The target was a peptidase S24/S26A/S26B/S26C domain-containing protein from Opitutae.

Target sequence: MQRRVWQYLGLVSVLLVSAAARDEADSWIRGVYTGESPRPVLATEPEAWQQASRIADHTPGAFVLVGTGRSMQPLYASGTIMVLRQLPYGQLKRGQTVLYRNQQNKIVAHVLVAKARDGWRARGLNNGIHDMEPVQSDNLVGVVIAAYKPVTRAPSGTLATLRRPKPRTEN

Starting minibinder sequence: SIESEIQKIISRLKDIFAYILFRQWEKAVEKGIISDDNPEKVFEILKELAENPNGDKEERKKLEQELKKLMFQVEI

The predicted pose of the binder on its target:
Amino acid sequence: MQRRVWQYLGLVSVLLVSAAARDEADSWIRGVYTGESPRPVLATEPEAWQQASRIADHTPGAFVLVGTGRSMQPLYASGTIMVLRQLPYGQLKRGQTVLYRNQQNKIVAHVLVAKARDGWRARGLNNGIHDMEPVQSDNLVGVVIAAYKPVTRAPSGTLATLRRPKPRTEN
Amino acid sequence: SIESEIQKIISRLKDIFAYILFRQWEKAVEKGIISDDNPEKVFEILKELAENPNGDKEERKKLEQELKKLMFQVEI
């Protein structure tokens, strides 16, 4: 009796730790923490645009873009519809995906890896190294607050998600 | 004026999807995020959609796809 109870307690503890470890591991993509970057919601393209536009219209400083390229794979594939929000530099967090303007005056969408003295280190998930330029208050354009992956037919029942957007919880 | 012609085209759009695209594009242009505009081609596509609301579905889908490419794409 007691030995089987201990076996169940051990198994439950391993399962709980394994589930928490998998949730933490799902936040890490190619060695980069992405836990503050929204997972794409699967939707038909009209539904994705309606939802993205609703968020952008009701969120101060928000707007919609479509990402092209491969630097954010596998999190944001080419064609991902992204809602961006202009936020103060001081509110940036590790694991957020930001848009910033580089010295060639091009917009780059990459993940905040670490804060250094000259600004944030940013990196594309599909890149081998971090970006050479820091993200700073004067080149920050916005933070990705929602993302949609267009599909031909929505999964049954809802705008089903690969992951739900993270709730805002800090008090 | 060019802006007046745009407003006439937009007021005739019966496709809510095309209207949503134009509205969000306008916001991105105002913020300076979309740096390589092709406004003539964007307006040609919007005009075609507005003037042919019952046009061939596959052709309208192709026009909408090209519009989205011109309006919103940022290289990442």

All structures and outcomes here came from computational predictions assessed at the binding interface, and none was measured.

## Design 1: L21V+K27Y+K68N+I76N

In the starting binder, the first reference, Leu21 rested on target Trp49, while Lys27 and Lys68 formed salt bridges with target Asp57 and Glu45. The terminal Ile76 lay against target Gly67 and Ala109, its backbone bonded to Thr68 and Ser71.

Status of these mutations: predicted affinity fell sharply versus the reference. The variant could not be placed reliably on the target. Removing positive charges opposite acidic residues was a plausible cause, though no single mutation could be blamed.

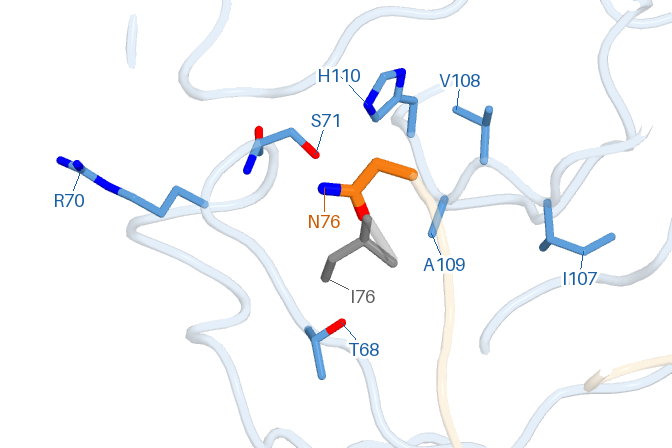
I76N, laid onto the earlier pose near target Thr68, Ser71 and Ala109, with the old side chain gray, the new one orange and target residues blue. Each close-up shows one of several predicted models, with close polar atoms joined by dashes; the description keeps to bonds found in a majority of the models.

## Design 2: R23E+I33A

Binder Arg23, in helix 2, paired with target Asp57. Ile33, in the following loop, nestled against target Phe63, Leu65 and Val141.

Applied to the reference, R23E+I33A was predicted to disfavor binding. No dependable pose emerged. Glutamate may have repelled Asp57, and alanine was probably too short to cover the hydrophobic patch.

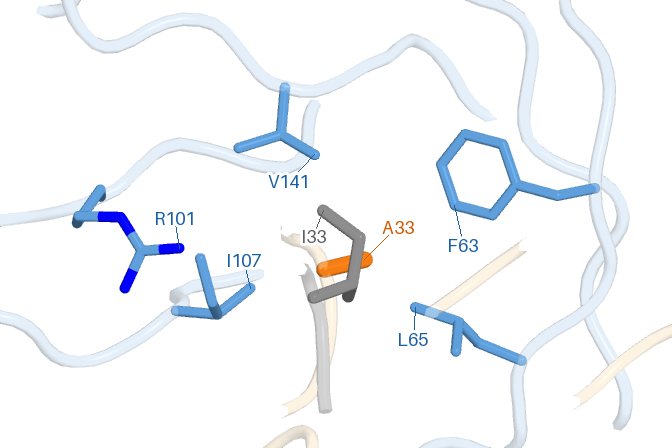
I33A beside target Phe63, Leu65 and Val141.

## Design 3: Q24R+F72L

Binder Gln24 touched target Ser53 and Val64 and hydrogen-bonded to Asp57. Phe72, in helix 4, lay against target Trp49, Leu65 and Val66, with a backbone bond to Val66.

Introducing Q24R+F72L decreased the binder's predicted affinity, and its placement became uncertain. Arginine could in principle pair with Asp57, but may have been too long for this site. Leucine may also have filled the space beside Trp49 less well than an aromatic ring.

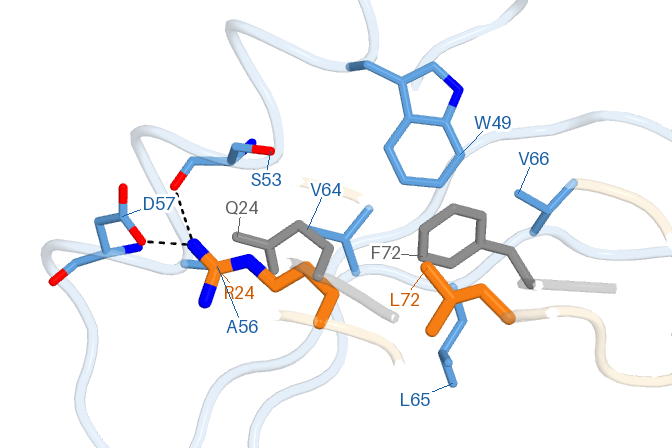
F72L and Q24R near target Trp49, Asp57, Val64 and Val66.

## Design 4: K31L+E75F

Binder Lys31, in helix 2, leaned on target Phe63 and hydrogen-bonded to Gln86. Glu75, in the C-terminal tail, only grazed target Thr68 and Ile107.

Status of K31L+E75F: modelled affinity improved, and this design became the reference. Leu31 kept the Phe63 contact without the hydrogen bond, and the backbone of Phe75 bonded to target Ile107 and Ala109. Elsewhere, binder Gln24 reached target Trp49, while Ile34 loosened from target Leu65 and Val74 lost a bond to target Thr68. Replacing charges beside nonpolar surfaces probably helped, though the credit could not be divided.

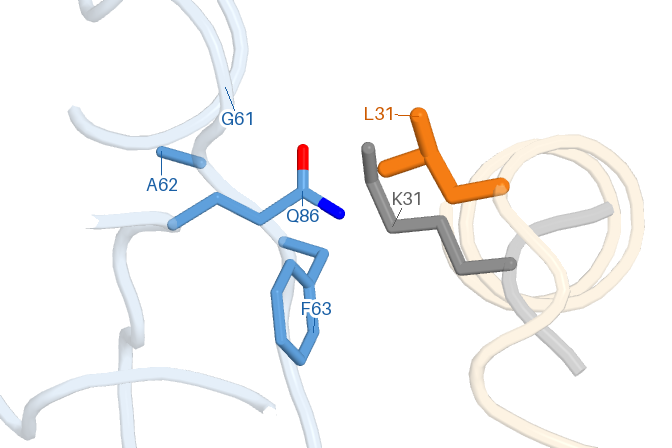
K31L beside target Gly61, Phe63 and Gln86.

## Design 5: Q24E+I76Q

Binder Gln24 now touched target Trp49, Ser53 and Val64 and still bonded to Asp57. Ile76 sat against the target's Gly67 to Gly69 stretch, Tyr76 and Ala109, with backbone bonds to Thr68, Arg70 and Ser71.

Applied to the reference, Q24E+I76Q strongly disfavored predicted binding, leaving no trustworthy pose. Glutamate resembles glutamine in shape, but lacks its hydrogen-bond donor and would bring a negative charge up to Asp57. That was a likely cause, although this design alone could not separate the mutations.

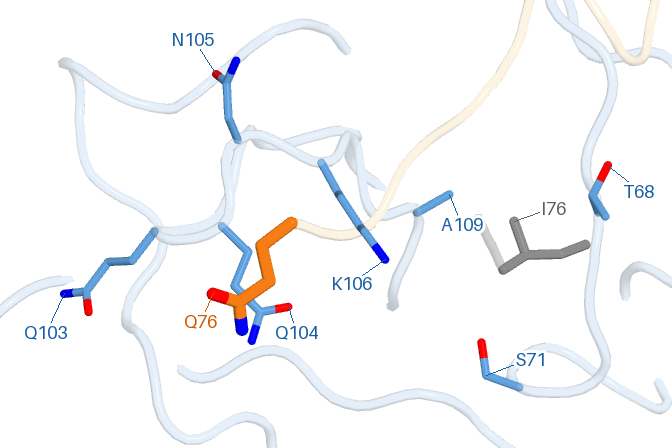
I76Q, laid onto the earlier pose near target Thr68, Ser71 and Lys106.

## Design 6: W25Y+L31M+Q73E+I76Q

Binder Trp25 had no lasting target contact, Leu31 touched target Phe63, and Gln73 brushed target Val66. Ile76 held the contacts just described.

Introducing these mutations increased predicted affinity, and all were carried into the new reference. The longer, flexible Met31 reached target Gly61 and Gln86 as well as Phe63, which may have helped. Tyr25 stayed clear of the target, and Glu73 and Gln76 touched it only lightly. Binder Lys27 left target Phe63, and Gly32 and Phe75 lost backbone bonds to target Arg101 and Ala109, so contacts explained the gain only partly. Since I76Q was tolerated here, Q24E looked the likelier culprit in design 5.

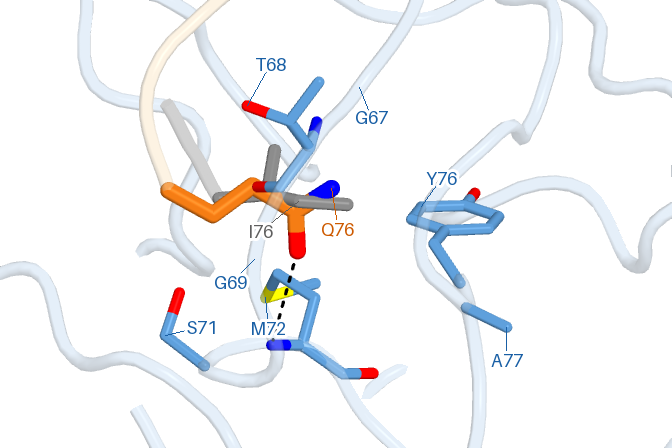
I76Q near target Thr68, Gly69 and Ser71.

## Design 7: K27R+I34K+K68Q+Q76H

Binder Lys27 paired with target Asp57 and bonded to the backbone of Ala56 and Ala62. Lys68 paired with target Glu45 and lay along Trp49 and Val66. Ile34 skimmed target Leu65, and Gln76 skimmed the target loop from Thr68 to Ser71.

Status of this set: computed affinity dropped far below the reference. Arg27 kept its salt bridge and touched target Phe63, but lost the backbone bonds. Gln68 traded its salt bridge for hydrogen bonds to Glu45 and Trp49. Lys34 settled on Leu65 and His76 against the target loop, yet these additions apparently did not make up for the lysines' lost interactions.

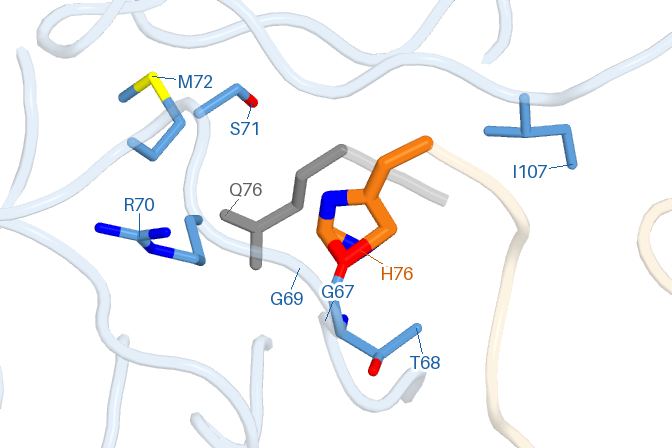
Q76H beside target Gly67, Thr68 and Gly69.

## Design 8: I20K+F75D

Binder Ile20, in helix 2, rested against target Trp49 and Gln50. Phe75 lightly touched target Thr68 and the Ile107 to Ala109 segment.

Applied to the reference, I20K+F75D was expected to disfavor binding heavily, and no convincing complex was obtained. Both mutations put charges near largely nonpolar surfaces, where shedding water would probably be costly.

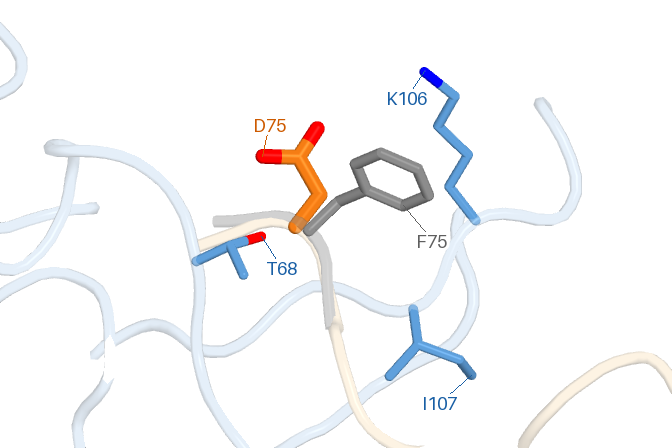
F75D near target Thr68, Lys106 and Ile107.

## Design 9: I45T+F75S

Binder Ile45, in helix 3, made no regular target contact. Phe75 again sat loosely by target Thr68 and Ile107.

Introducing I45T+F75S greatly decreased modelled affinity. Thr45 remained off the interface and Ser75 grazed the same residues as before, so contacts did not explain the loss. The phenyl ring may have mattered more than it appeared to, or threonine may have unsettled the binder's fold.

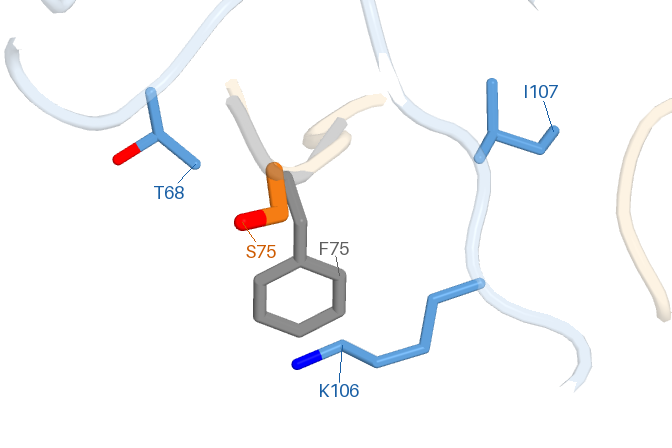
F75S near target Thr68, Lys106 and Ile107.

## Design 10: Q65N+Q76K

Binder Gln65, in helix 4, hydrogen-bonded to target Glu45. Gln76 lay lightly along the target's Thr68 to Ser71 loop.

Status of Q65N+Q76K: predicted affinity diminished versus the reference. Asn65 lost the bond, presumably because it was one methylene too short. Lys76 brushed only Thr68 and Gly69, and its charge found no partner.

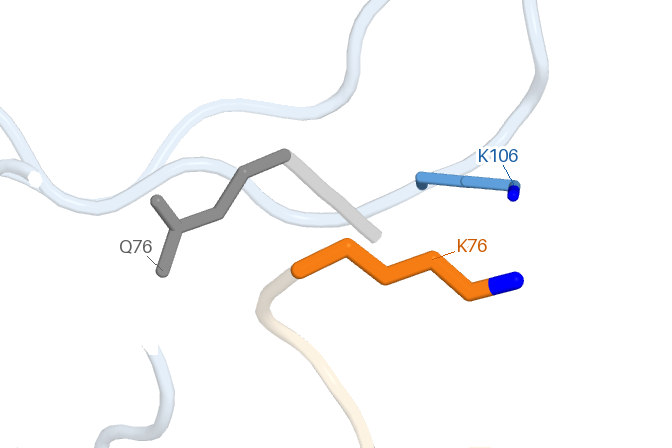
Q76K near target Lys106, with the old binder laid onto the new pose.

## Design 11: R23K+M31L+F75I+Q76I

Binder Arg23 no longer held a steady contact in the reference. Met31 spanned target Gly61, Phe63 and Gln86, while Phe75 and Gln76 touched the target only faintly.

Applied to the reference, this combination disfavored computed binding. Lys23 made no stable contact, and Leu31 retained only Phe63. The tail gained considerably: Ile75 bonded through its backbone to target Ile107 and Ala109, and Ile76 reached target Met72, Tyr76 and Met82. A more extensive tail interface was therefore no guarantee of a better prediction. Losing methionine's reach may have contributed.

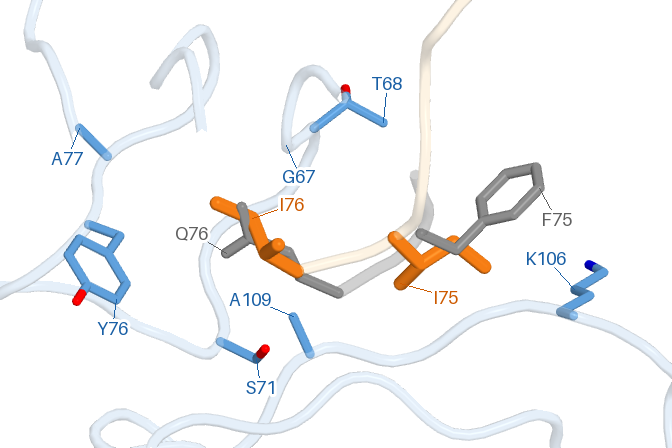
Q76I and F75I near target Thr68, Tyr76, Lys106 and Ala109.

## Design 12: L21K+I33L

Binder Leu21 lay on target Trp49. Ile33 touched target Phe63 and Val141, and its backbone bonded to Arg101.

Introducing L21K+I33L markedly decreased predicted affinity. The pose shifted. Lys21 kept the Trp49 contact and paired with target Glu45, while binder Lys68 lost that same pairing, suggesting that the lysines competed. Leu33 retained only Phe63, so isoleucine's branching may have fitted this patch better.

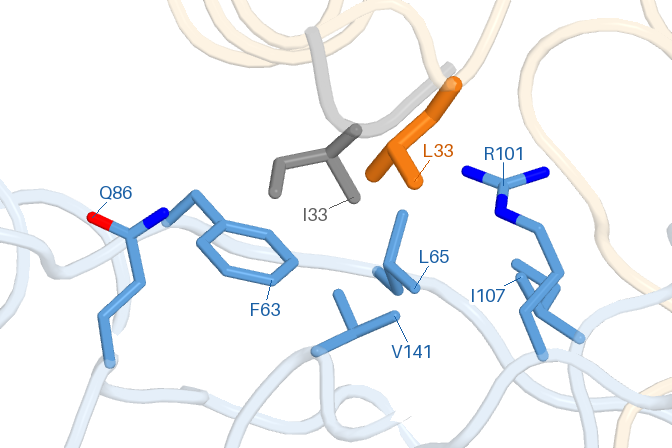
I33L beside target Phe63, Arg101 and Val141.

## Design 13: S11K+F17L

Binder Ser11, in helix 1, had no persistent target contact. Phe17, in helix 2, pressed against target Glu45, Pro46 and Trp49.

Status of S11K+F17L: predicted affinity rose far above the reference, and this design replaced it. Lys11 stayed off the interface and Leu17 touched only Trp49, so new contacts could not account for the gain. The smaller leucine may have relieved crowding, or lysine, which favors helices more than serine does, may have steadied the binder.

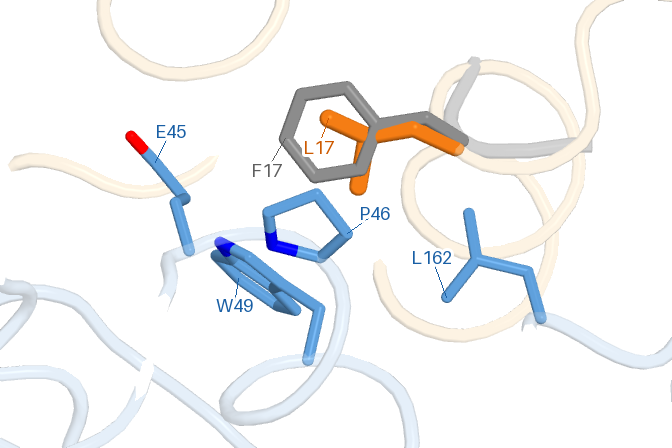
F17L beside target Glu45, Pro46 and Trp49.

## Design 14: L13I+I20V+K68R+F75Y

Binder Leu13 lay in a loop without steady target contact, and Ile20 touched target Trp49 and Gln50. Lys68 engaged target Glu45, Trp49 and Val66, while Phe75 grazed target Thr68, Ile107 and Val108.

Applied to the reference, these conservative mutations strongly disfavored modelled binding. Val20 no longer reached Gln50, and binder Met31 slipped off target Gln86. Arg68 preserved lysine's contacts, Tyr75 remained loosely placed, and Ile13 stayed clear. Such small differences did not readily explain so large a loss.

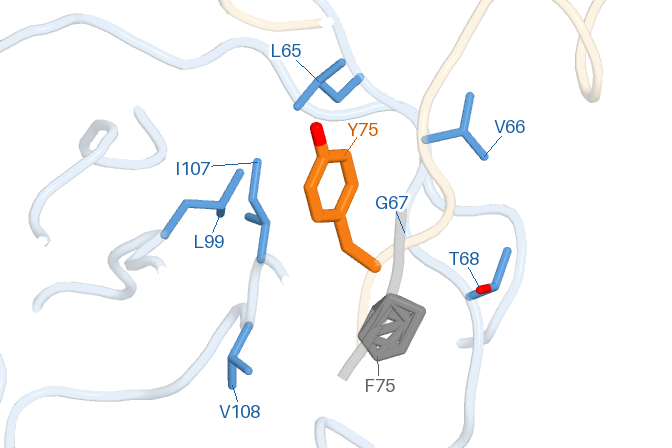
F75Y near target Gly67, Thr68, Ile107 and Val108.

## Design 15: F75E+Q76I

Binder Phe75 still brushed target Thr68, Ile107 and Val108. In this reference, Gln76 rested on target Gly69 and hydrogen-bonded to Ser71 and the backbone of Thr68.

Introducing F75E+Q76I, which restored the starting residues, steeply decreased expected affinity. Glu75 formed a salt bridge with target Lys106, and Ile76 touched target Gly67, Met72 and Ala109, bonding only through its backbone. An exposed salt bridge often contributes little, and may not have offset the loss of the ring and glutamine's amide.

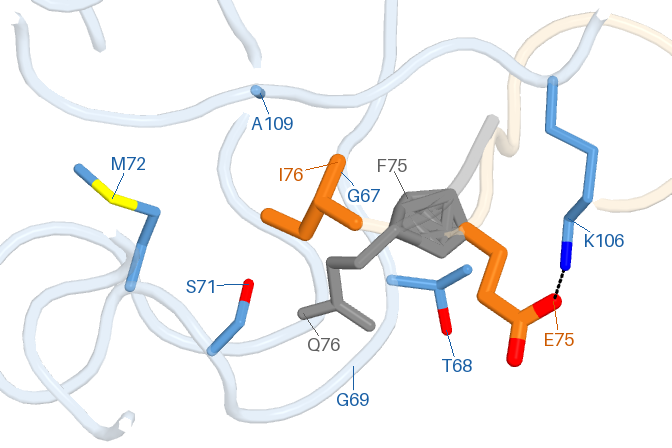
Q76I and F75E near target Gly67, Met72, Lys106 and Ala109.

## Design 16: F75L+Q76E

The same binder positions changed again: Phe75, loosely beside target Ile107, and Gln76, bonded to target Thr68 and Ser71.

Status of F75L+Q76E: computed affinity diminished versus the reference. Leu75 lay on target Gly67 with a backbone bond to Thr68, while Glu76 bonded to target Ser71 and His110 through its backbone. The tail had apparently rearranged, perhaps because glutamate could not donate hydrogen bonds as glutamine had.

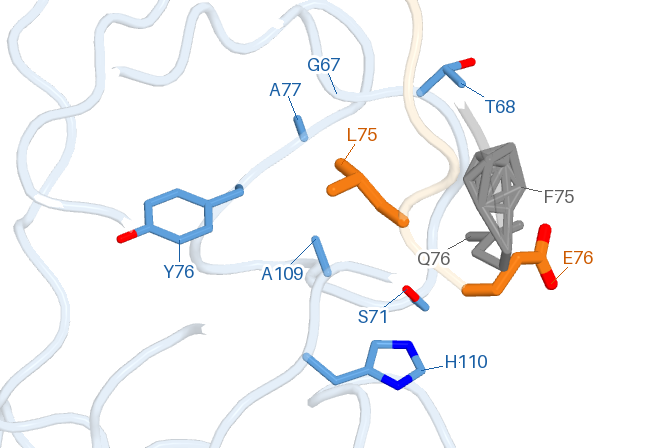
F75L and Q76E near target Gly67, Thr68, Ser71 and His110, with the old binder laid onto the new pose.

## The final design

Design 13 was the best overall, with a confidently modelled interface and far better predicted binding than the start. It carried S11K+F17L+W25Y+K31M+Q73E+E75F+I76Q.

Final sequence: SIESEIQKIIKRLKDILAYILFRQYEKAVEMGIISDDNPEKVFEILKELAENPNGDKEERKKLEQELKKLMFEVFQ

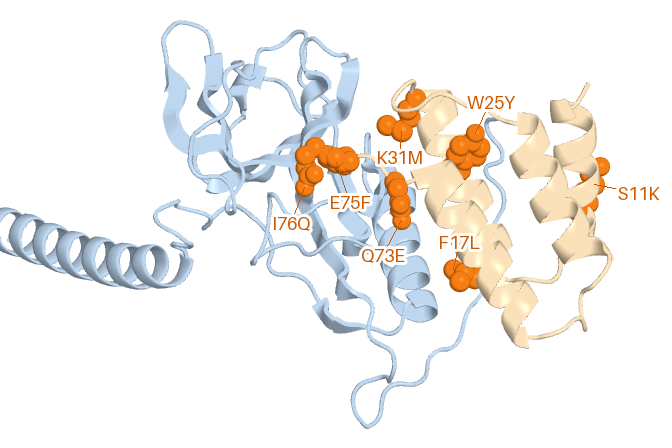
The whole final complex, with the target pale blue, the binder pale orange and side chains that differ from the start as orange spheres.

## What the target wanted

The predictions favored nonpolar side chains around target Trp49, supplied by binder Leu17, Ile20, Leu21 and Phe72. Binder Met31 and Ile33 covered a second patch at target Phe63, where a long, flexible chain and a branched one seemed to suit.

Among polar positions, they favored neutral Gln24 opposite target Asp57, Lys27 for the target backbone nearby, and Gln65 and Lys68 opposite target Glu45. In the binder's tail, Phe72 and Val74 paired their backbone with target Val66, and the preferred ending was aromatic Phe75 followed by Gln76, which bonded to the target's Thr68 loop.

The predictions argued against acids facing target Asp57, charges at binder positions 20 and 21, shorter side chains at 20, 33 and 65, and replacing Phe75 or Gln76, even when that added contacts. Because every design combined mutations, these preferences remained inferences.